# Side-chain swaps in a nanobody against a bacterial RidA family protein

The surface this nanobody covers is a stretch of beta sheet and the face of a neighbouring helix on a bacterial RidA family protein. It mixes nonpolar side chains with polar and acidic ones.

Target sequence: MADSDTSADIKGQIKQIFDQAEASLALIDSDKSRVLAVTIYITDFANFEDLNEIWDEWFPQDCAPSRACVKAELVNPQLLVEMTFTVAAGEKYQS

Starting nanobody: DVQLVESGGGLVQPGGSLRLSCAASGRTLSDDMMGWFRQAPGKEREFVVAIREDVITLDAVSLEGRFTISRDNAKNTVYLQINSLRPEDTAVYYCASWETVDPGIRHYGDGVDYWGQGTLVTVSS

Structure prediction before any mutation:
């Protein structure tokens, strides 16, 4: 997140992303059960286990979306992770 | 050939709002992803938000909740509503389109098929 607390450790940054995602999903009349896919950009695969821990807590087993995790350098070098969510945005967008 | 034309940029004060438009011509893009990137002076272009038919892509900038994308298929146009504008939102905003449904590959603009010329948003400091 461009405006997230970048001094946080990996778990803290992931929790901030998920908190922002819940708020953003509500703005488009959606929720985390309607997330279809998440692409995760992580700077160091050593953080993958911590990512999985927070991920499994946030997504109930029967609601987990497709996931791709890519190692990448991020624009803000203090960021350890970024995520892109692809989300179903309500009934009027389904055709 | 597809042409994307942005409009709606301008000078605004902090806390203000803007609605950007991106009109597409050449062919119907209802099955393509359409979205917005921005590039601040001296910085790399960054992804803001994108939409296709029944999905919306949320990423670093759009996750703050100040950016809302919408689409008018009859006009072949997408809109970006920007609220609570801040000086750091000052950038050239580009409309873009691409065919793949994998929005993560498009995070920094890789694989975009068509770009608009951009519209400048200046937020006074």
């Amino acid at each position: 997140m461009a405006d997230s607390d970048t001094s946080a450790d990996i778990k803290g940054q992931i929790k901030q992303i998920f908190d922002q995602a819940e708020a953003s999903l509500a703005l488009i009349d959606s929720d985390k059960s309607r997330v279809l896919a998440v692409t995760i950009y992580i700077t160091d695969f050593a953080n993958f286990e911590d990512l999985n821990e927070i991920w499994d807590e946030w997504f109930p087993q029967d609601c987990a979306p497709s996931r791709a995790c890519v190692k990448a350098e991020l624009v803000n070098p203090q960021l350890l992770v970024e995520m892109t969510f692809t989300v179903a945005a309500g009934e009027k967008y389904q055709s | 050939d597809v042409q994307l034309v942005e409009s709606g940029g301008g000078l605004v004060q902090p806390g203000g709002s803007l609605r950007l438009s991106c009109a597409a011509s050449g062919r119907t893009l209802s099955d393509d992803m359409m979205g917005w990137f921005r590039q601040a002076p001296g910085k790399e272009r960054e992804f803001v938000v994108a939409i296709r038919e029944d999905v919306i892509t949320l990423d670093a900038v759009s996750l703050e909740g100040r950016f809302t994308i919408s689409r008018d298929n009859a006009k072949n146009t997408v809109y970006l509503q920007i609220n609570s504008l801040r000086p750091e939102d000052t950038a050239v905003y580009y409309c873009a389109s691409w065919e793949t449904v994998d929005p993560g590959i498009r995070h920094y603009g890789d694989g975009v098929d068509y770009w608009g010329q951009g519209t400048l948003v200046t937020v006074s400091s």

Every structure and binding effect here is computed, not measured. Numbering runs sequentially along each chain, without an antibody scheme. Each candidate is compared with the working design, meaning the best so far. All swaps are in the binder: positions 51 to 59 lie in its CDR2 loop, and 98 to 108 in CDR3.

## T to G at position 57, P to V at position 103

Binder T57 grazes target T84, F85 and T86, while binder P103 brushes target Y41, T84 and T86. Introduced into this binder, the pair is a predicted setback for binding. No reliable pose emerges. Glycine may make CDR2 too flexible, though either swap could be responsible.

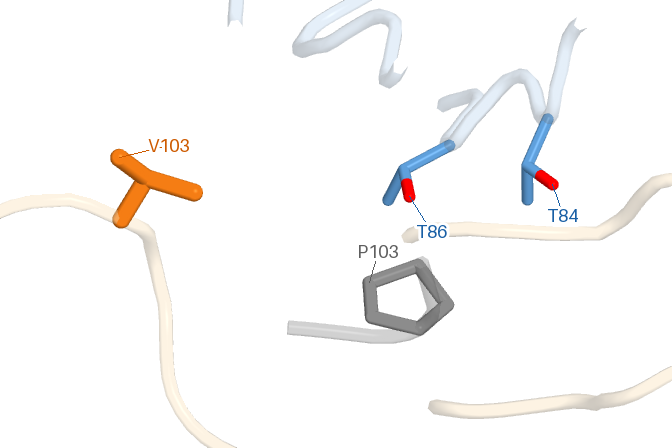
P to V at position 103 near target T84 and T86, with the old side chain gray, the new one orange and target residues blue. Only one of the repeated predictions is pictured each time, with dashes for its possible hydrogen bonds; the text follows the consensus of the predictions, so the two can differ.

## D to I at position 54, Y to F at position 108

Binder D54 rests against target Q94, and binder Y108 against target V75. Together, these swaps give a predicted affinity that is compromised. The binder cannot be placed confidently. Both remove polar groups, which may matter beside a partner like glutamine.

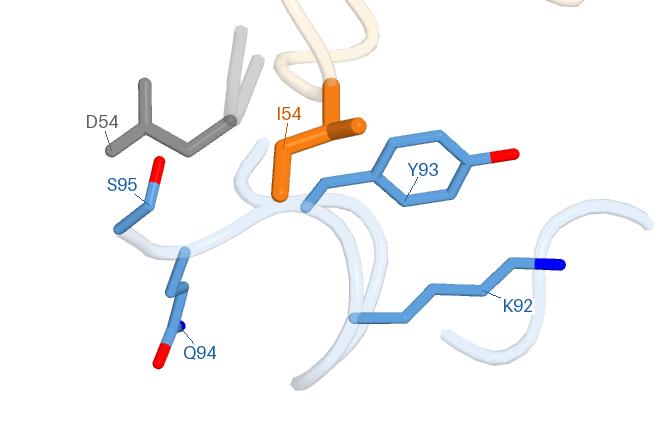
D to I at position 54, beside target Y93, Q94 and S95.

## D to G at position 54, L to S at position 58

Besides the D54 contact with target Q94, this candidate involves binder L58, whose backbone hydrogen-bonds to that of target F85. Here's my read on the prediction: probably a loss in affinity. The pose is uncertain. Serine can make the same backbone bond, so lost nonpolar bulk or a floppier loop is a likelier cause.

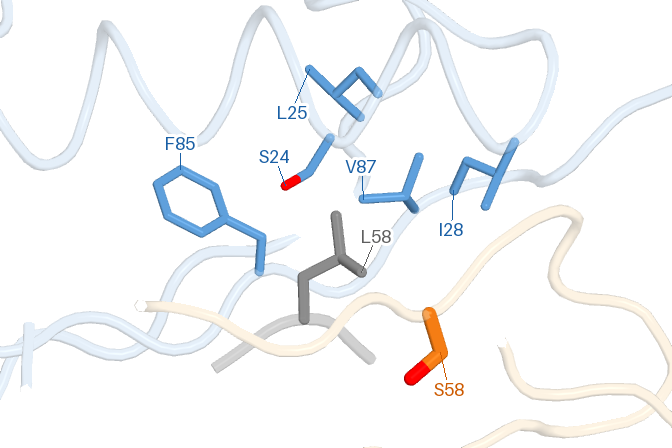
L to S at position 58, near target I28, F85 and V87.

## T to L at position 57, P to I at position 103

Binder T57 and P103 both only skim the sheet around target T84 and T86. This variant, scored against the target: a large predicted gain in affinity. It becomes the working design.

L57 now packs against target T86, and I103 against target T39. Elsewhere, binder S62 gains a backbone hydrogen bond to target S24, and binder R106 a salt bridge to target E82. Threonines offer methyl groups for packing, and the longer side chains plausibly reach them better than glycine and valine would. Neither swap is isolated.

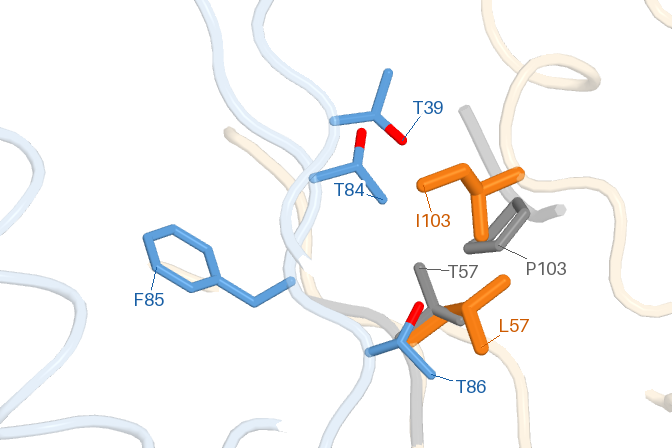
P to I at position 103 and T to L at position 57, with target T39, T84, F85 and T86.

## I to L at position 56, V to S at position 101, H to Y at position 107

Binder I56 nestles against target I28, A89 and Y93 and pairs its backbone with target V87. Binder V101 and H107 have no lasting contacts. Introduced into this binder, the trio is a neutral change for predicted binding, and is not kept.

L56 retains only target I28 and V87, Y107 meets target Y41, and S101 remains out of contact. Binder D59 and Y108 gain packing, but the S62 bond and R106 salt bridge disappear. Gains and losses may simply cancel.

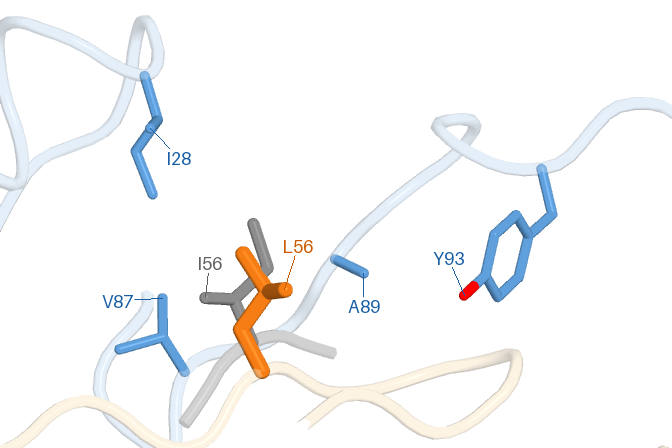
I to L at position 56, among target I28, V87, A89 and Y93.

## I to L at position 56, G to R at position 104, H to Y at position 107

Binder I56 occupies its patch by target I28, G104 lightly touches target Y41, and H107 has no steady partner. These swaps give a predicted affinity that is severely compromised. There is no dependable pose, so I can't pin this on the bulky arginine or either of the others.

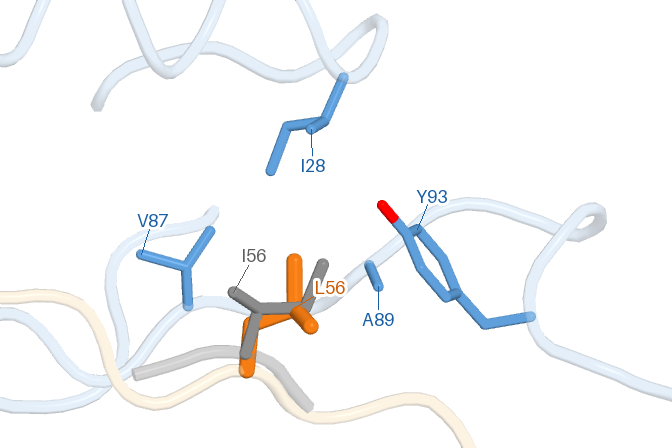
I to L at position 56, with target I28, V87, A89 and Y93.

## I to L at position 56, H to Y at position 107

Again, binder I56 lies against target I28, A89 and Y93, while H107 lacks a stable contact. My read on this pair: probably a large loss in predicted affinity.

The binder finds no convincing placement, so arginine was not needed for the previous loss. Only serine at position 101 separates the neutral candidate from this one, a difference the contacts don't explain.

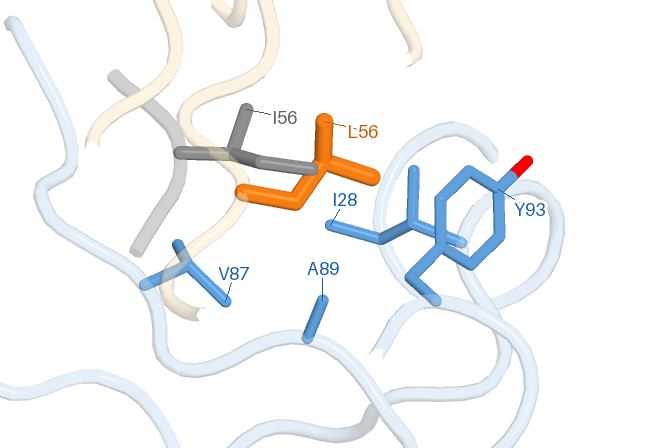
I to L at position 56, overlaid on the earlier pose beside target I28, A89 and Y93.

## D to F at position 54, R to P at position 106, H to Y at position 107

Binder D54 hydrogen-bonds to target Q94 and the backbone of target A89. Binder R106 forms a salt bridge with target E82, and H107 makes no steady contact. This variant, scored against the target: a steep predicted drop in affinity. Its pose is unresolved. Phenylalanine cannot replace aspartate's side-chain bond, and proline may distort CDR3.

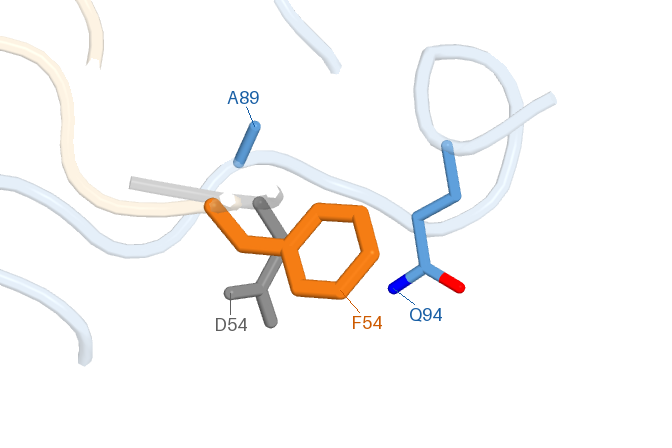
D to F at position 54, near target A89 and Q94.

## L to Y at position 58, I to Y at position 103

Binder L58 pairs with the target F85 backbone, and binder I103 leans on target T39. Introduced here, the tyrosines are a major predicted setback for binding. No trustworthy complex forms, perhaps because rigid rings crowd spaces that suit aliphatic side chains.

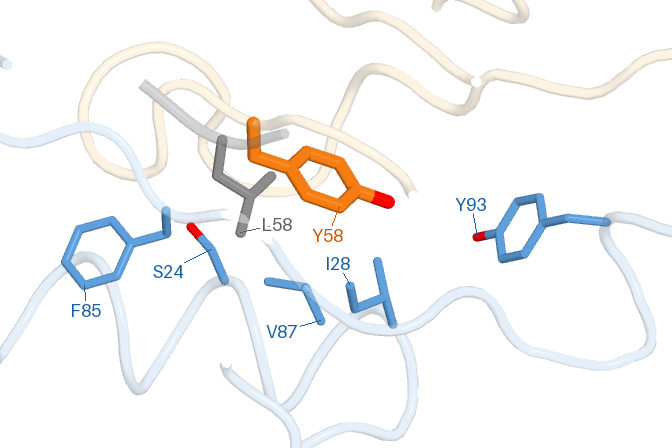
L to Y at position 58, near target S24, I28, F85 and V87.

## D to E at position 54, I to V at position 56, D to E at position 59

Binder D54 bonds to target A89 and Q94, and I56 covers target I28. Binder D59 hydrogen-bonds to target T84, close to the like-charged target E82. The swaps give a computed affinity that is badly compromised, with no settled pose. All are chemically conservative, which suggests that side-chain length matters somewhere along this stretch.

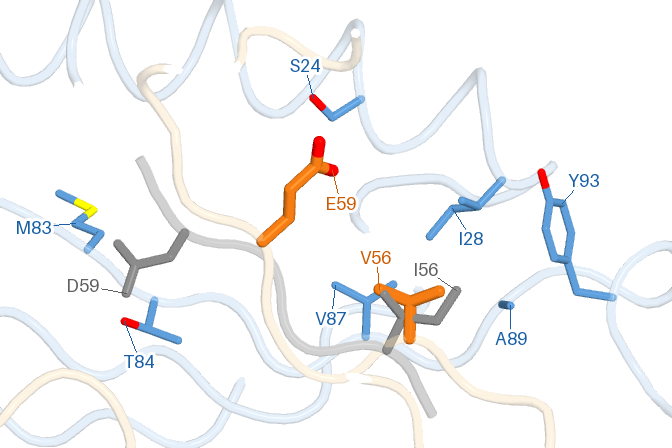
I to V at position 56 and D to E at position 59, with target I28, T84 and V87.

## I to G at position 56, I to M at position 103

Binder I56 contacts target I28, A89 and Y93, and I103 contacts target T39. Here's my read: probably a heavy loss in modelled affinity. The docking is unreliable. Glycine would leave the nonpolar patch uncovered, though methionine may contribute too.

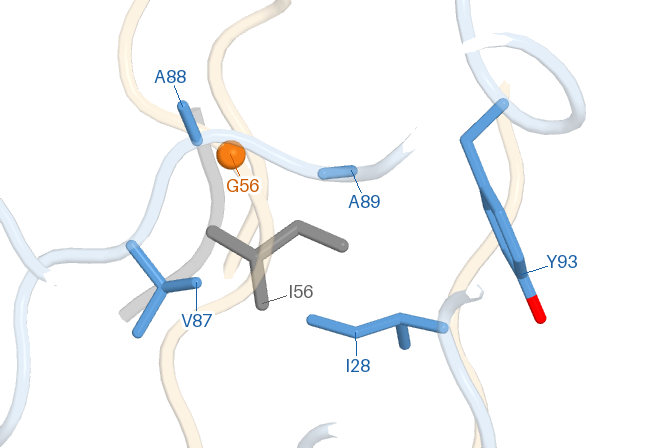
I to G at position 56, beside target I28, A89 and Y93.

## R to K at position 52, I to L at position 56

Binder R52 has no persistent contact, while I56 sits against target I28, A89 and Y93. This variant, scored against the target: a predicted gain in affinity. It is the new working design.

L56 keeps target I28, Y93 and the V87 backbone bond, and K52 stays out of contact. Binder L58 gains packing on target V87, binder I69 a backbone bond to target Y93, and binder H107 a hydrogen bond to target E82. The S62 bond and R106 salt bridge go. Leucine at 56 has now appeared in neutral, worse and better candidates, so its effect seems to depend on the accompanying swaps.

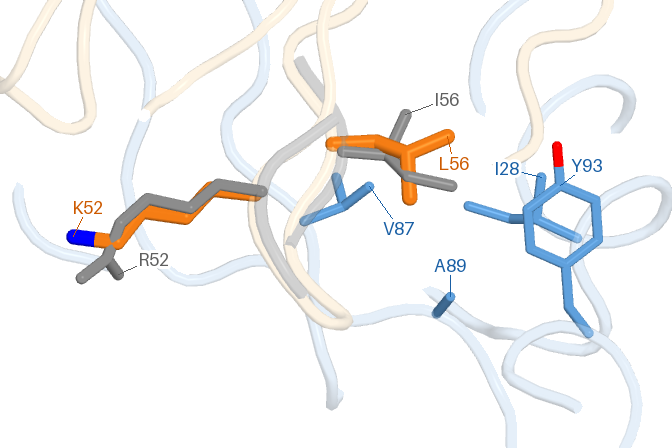
R to K at position 52 and I to L at position 56, with target I28, V87, A89 and Y93.

## W to S at position 98, G to R at position 104, R to M at position 106

Binder W98 and R106 now have no steady partners, and the G104 backbone hydrogen-bonds to target Y41. Introduced into this binder, the set is a predicted improvement for binding, and is carried forward.

R104 packs against target A37 and T86, plausibly using its long aliphatic stem. S98 and M106 make no lasting contact. Binder H107 and Y108 gain hydrogen bonds to target Y41, and H107 also meets target T84. In exchange, binder L56 lets go of target Y93, L57 loosens from target T86, and D59 loses its bond to target T84.

CDR3 may have settled differently on the sheet. Arginine at 104 also appeared in a losing candidate, and can't take sole credit here.

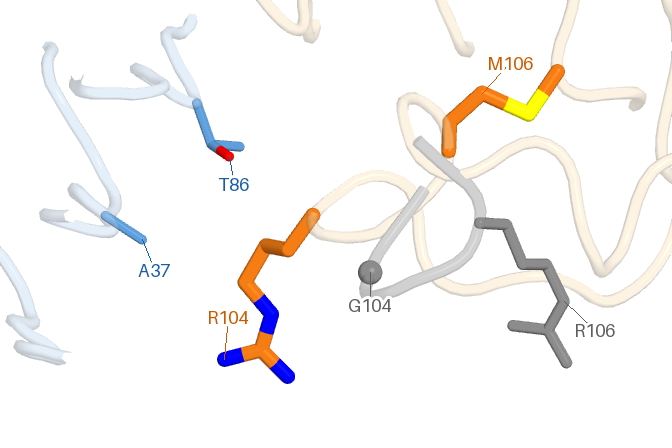
G to R at position 104 and R to M at position 106, with target A37 and T86.

## I to V at position 51, V to M at position 55, L to R at position 56

Binder I51 has no regular contact, V55 touches target L36, and L56 lies on target I28 while bonding to the V87 backbone. These swaps give a predicted affinity that is sharply compromised. No clear pose appears. A charge against nonpolar target I28 is my main suspect.

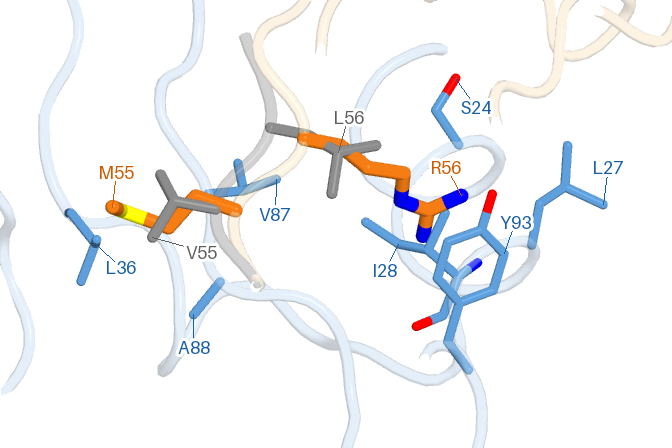
L to R at position 56 and V to M at position 55, near target I28, L36 and V87.

## L to M at position 57, L to I at position 58, D to H at position 59

Binder L57 skims target T84 through T86, L58 engages target F85 and V87, and D59 rests on target T84. My read on the prediction: probably a large loss in affinity. The placement is doubtful. Reshaping three consecutive side chains may disturb the backbone pairing.

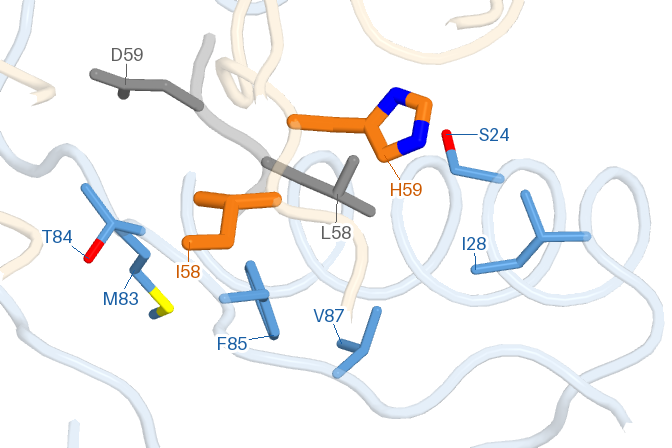
L to I at position 58 and D to H at position 59, with target T84, F85 and V87.

## V to Y at position 55, L to N at position 57

Binder V55 sits against target L36, and L57 brushes the strand around target T86. This variant, scored against the target: a large computed loss in affinity, with no firm pose. Tyrosine may be too big, and asparagine is generally less suited to a strand than leucine.

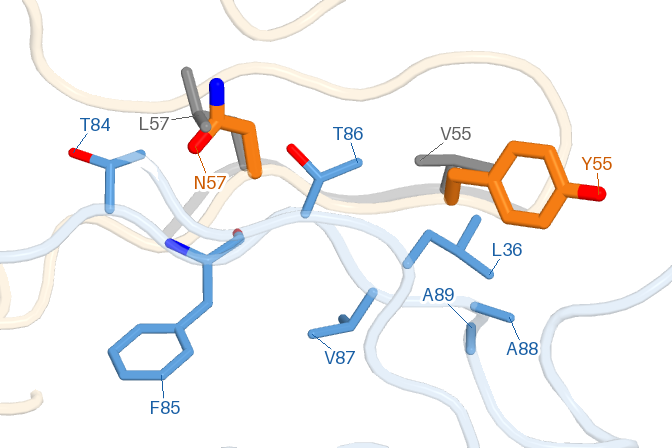
V to Y at position 55 and L to N at position 57, near target L36 and T86.

## E to D at position 53, D to Q at position 59

Binder E53 grazes target Q94, while D59 rests on target T84 near the negative charge of target E82. Introduced into this binder, the pair is a major predicted setback for binding.

Q59 hydrogen-bonds to and packs against target E82, and D53 just reaches target Y93. But the pose shifts, separating binder L56 from target I28, binder I69 from target Y93, and binder R104 from target T86. Relieving a local repulsion apparently doesn't pay for those losses.

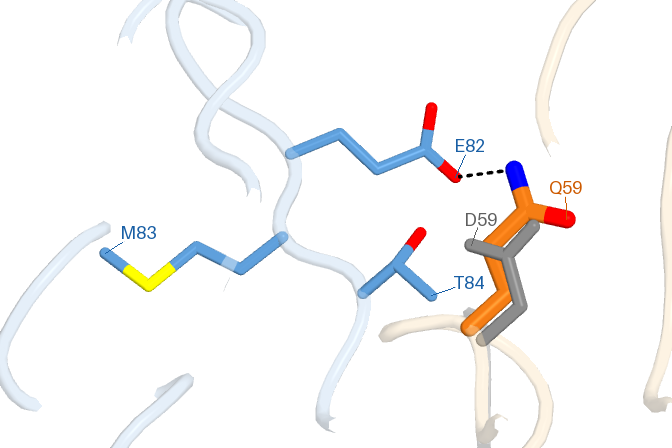
D to Q at position 59, beside target E82, M83 and T84.

## L to K at position 58, R to I at position 104

Binder L58 holds target F85 and V87, and R104 lies across target A37 and T86. The swaps give an expected affinity that is greatly compromised. The complex is poorly defined. Lysine brings charge to a nonpolar spot, and isoleucine may lack arginine's reach.

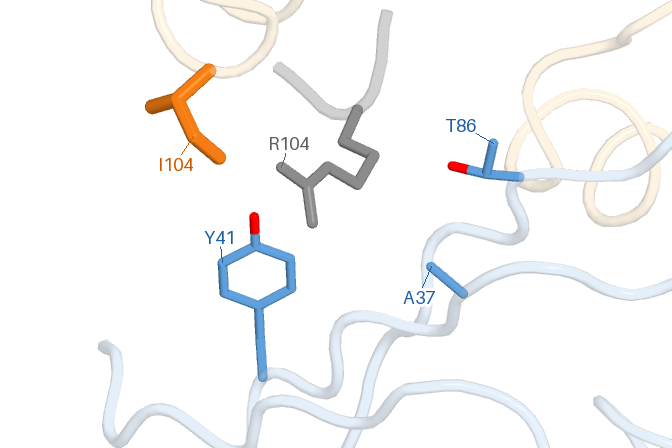
R to I at position 104, near target A37, Y41 and T86.

## L to D at position 58, Y to E at position 108

Binder L58 contacts target F85 and V87, and Y108 hydrogen-bonds to target Y41. Here's my read: probably a severe loss in predicted affinity. No credible pose remains. Aspartate suits the nonpolar site poorly, and extra negative charge may be unwelcome near target E82.

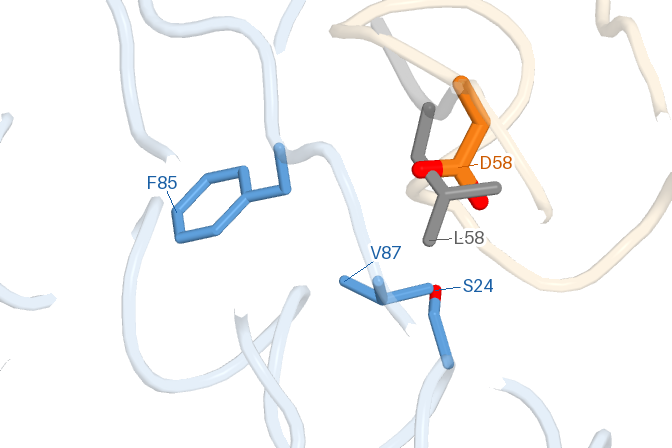
L to D at position 58, near target S24, F85 and V87.

## What this target wants from a binder

The best design overall carries K52, L56, L57, S98, I103, R104 and M106. Its predicted binding is far better than the starting nanobody's, and its modelled interface is confident.

Final sequence: DVQLVESGGGLVQPGGSLRLSCAASGRTLSDDMMGWFRQAPGKEREFVVAIKEDVLLLDAVSLEGRFTISRDNAKNTVYLQINSLRPEDTAVYYCASSETVDIRIMHYGDGVDYWGQGTLVTVSS

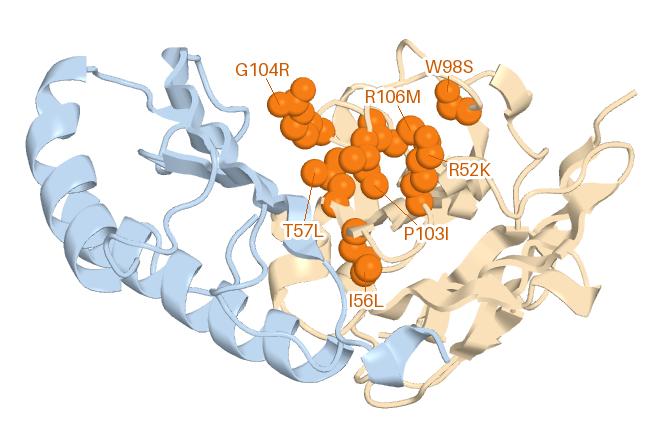
The final complex, with the target pale blue, the binder pale orange and side chains that differ from the start as orange spheres.

The predictions favor a CDR2 that runs along the target strand, with binder D54, L56 and L58 pairing backbones with target A89, V87 and F85. They favor aliphatic side chains here: valine at 55 against target L36, leucine or isoleucine at 56 against target I28, and leucine at 58 against target V87. The short aspartates at 54 and 59 are best left in place, even with target E82 nearby.

In CDR3, the favored arrangement has a long R104 across target A37 and T86, with H107 and Y108 hydrogen-bonding to target Y41. Binder L57 and I103 arrive together with the largest predicted gain, although neither is a main contact in the final model. The framework contributes too: binder L63 covers the helix at target Q20 and A21, T68 and I69 meet target Y93, and R86 forms a salt bridge with target D3.

The predictions argue against glycine in the pairing stretch, charges at 56 or 58, and aromatic rings at 54, 55 or 58. Every candidate combines swaps, so treat these as preferences inferred from combinations.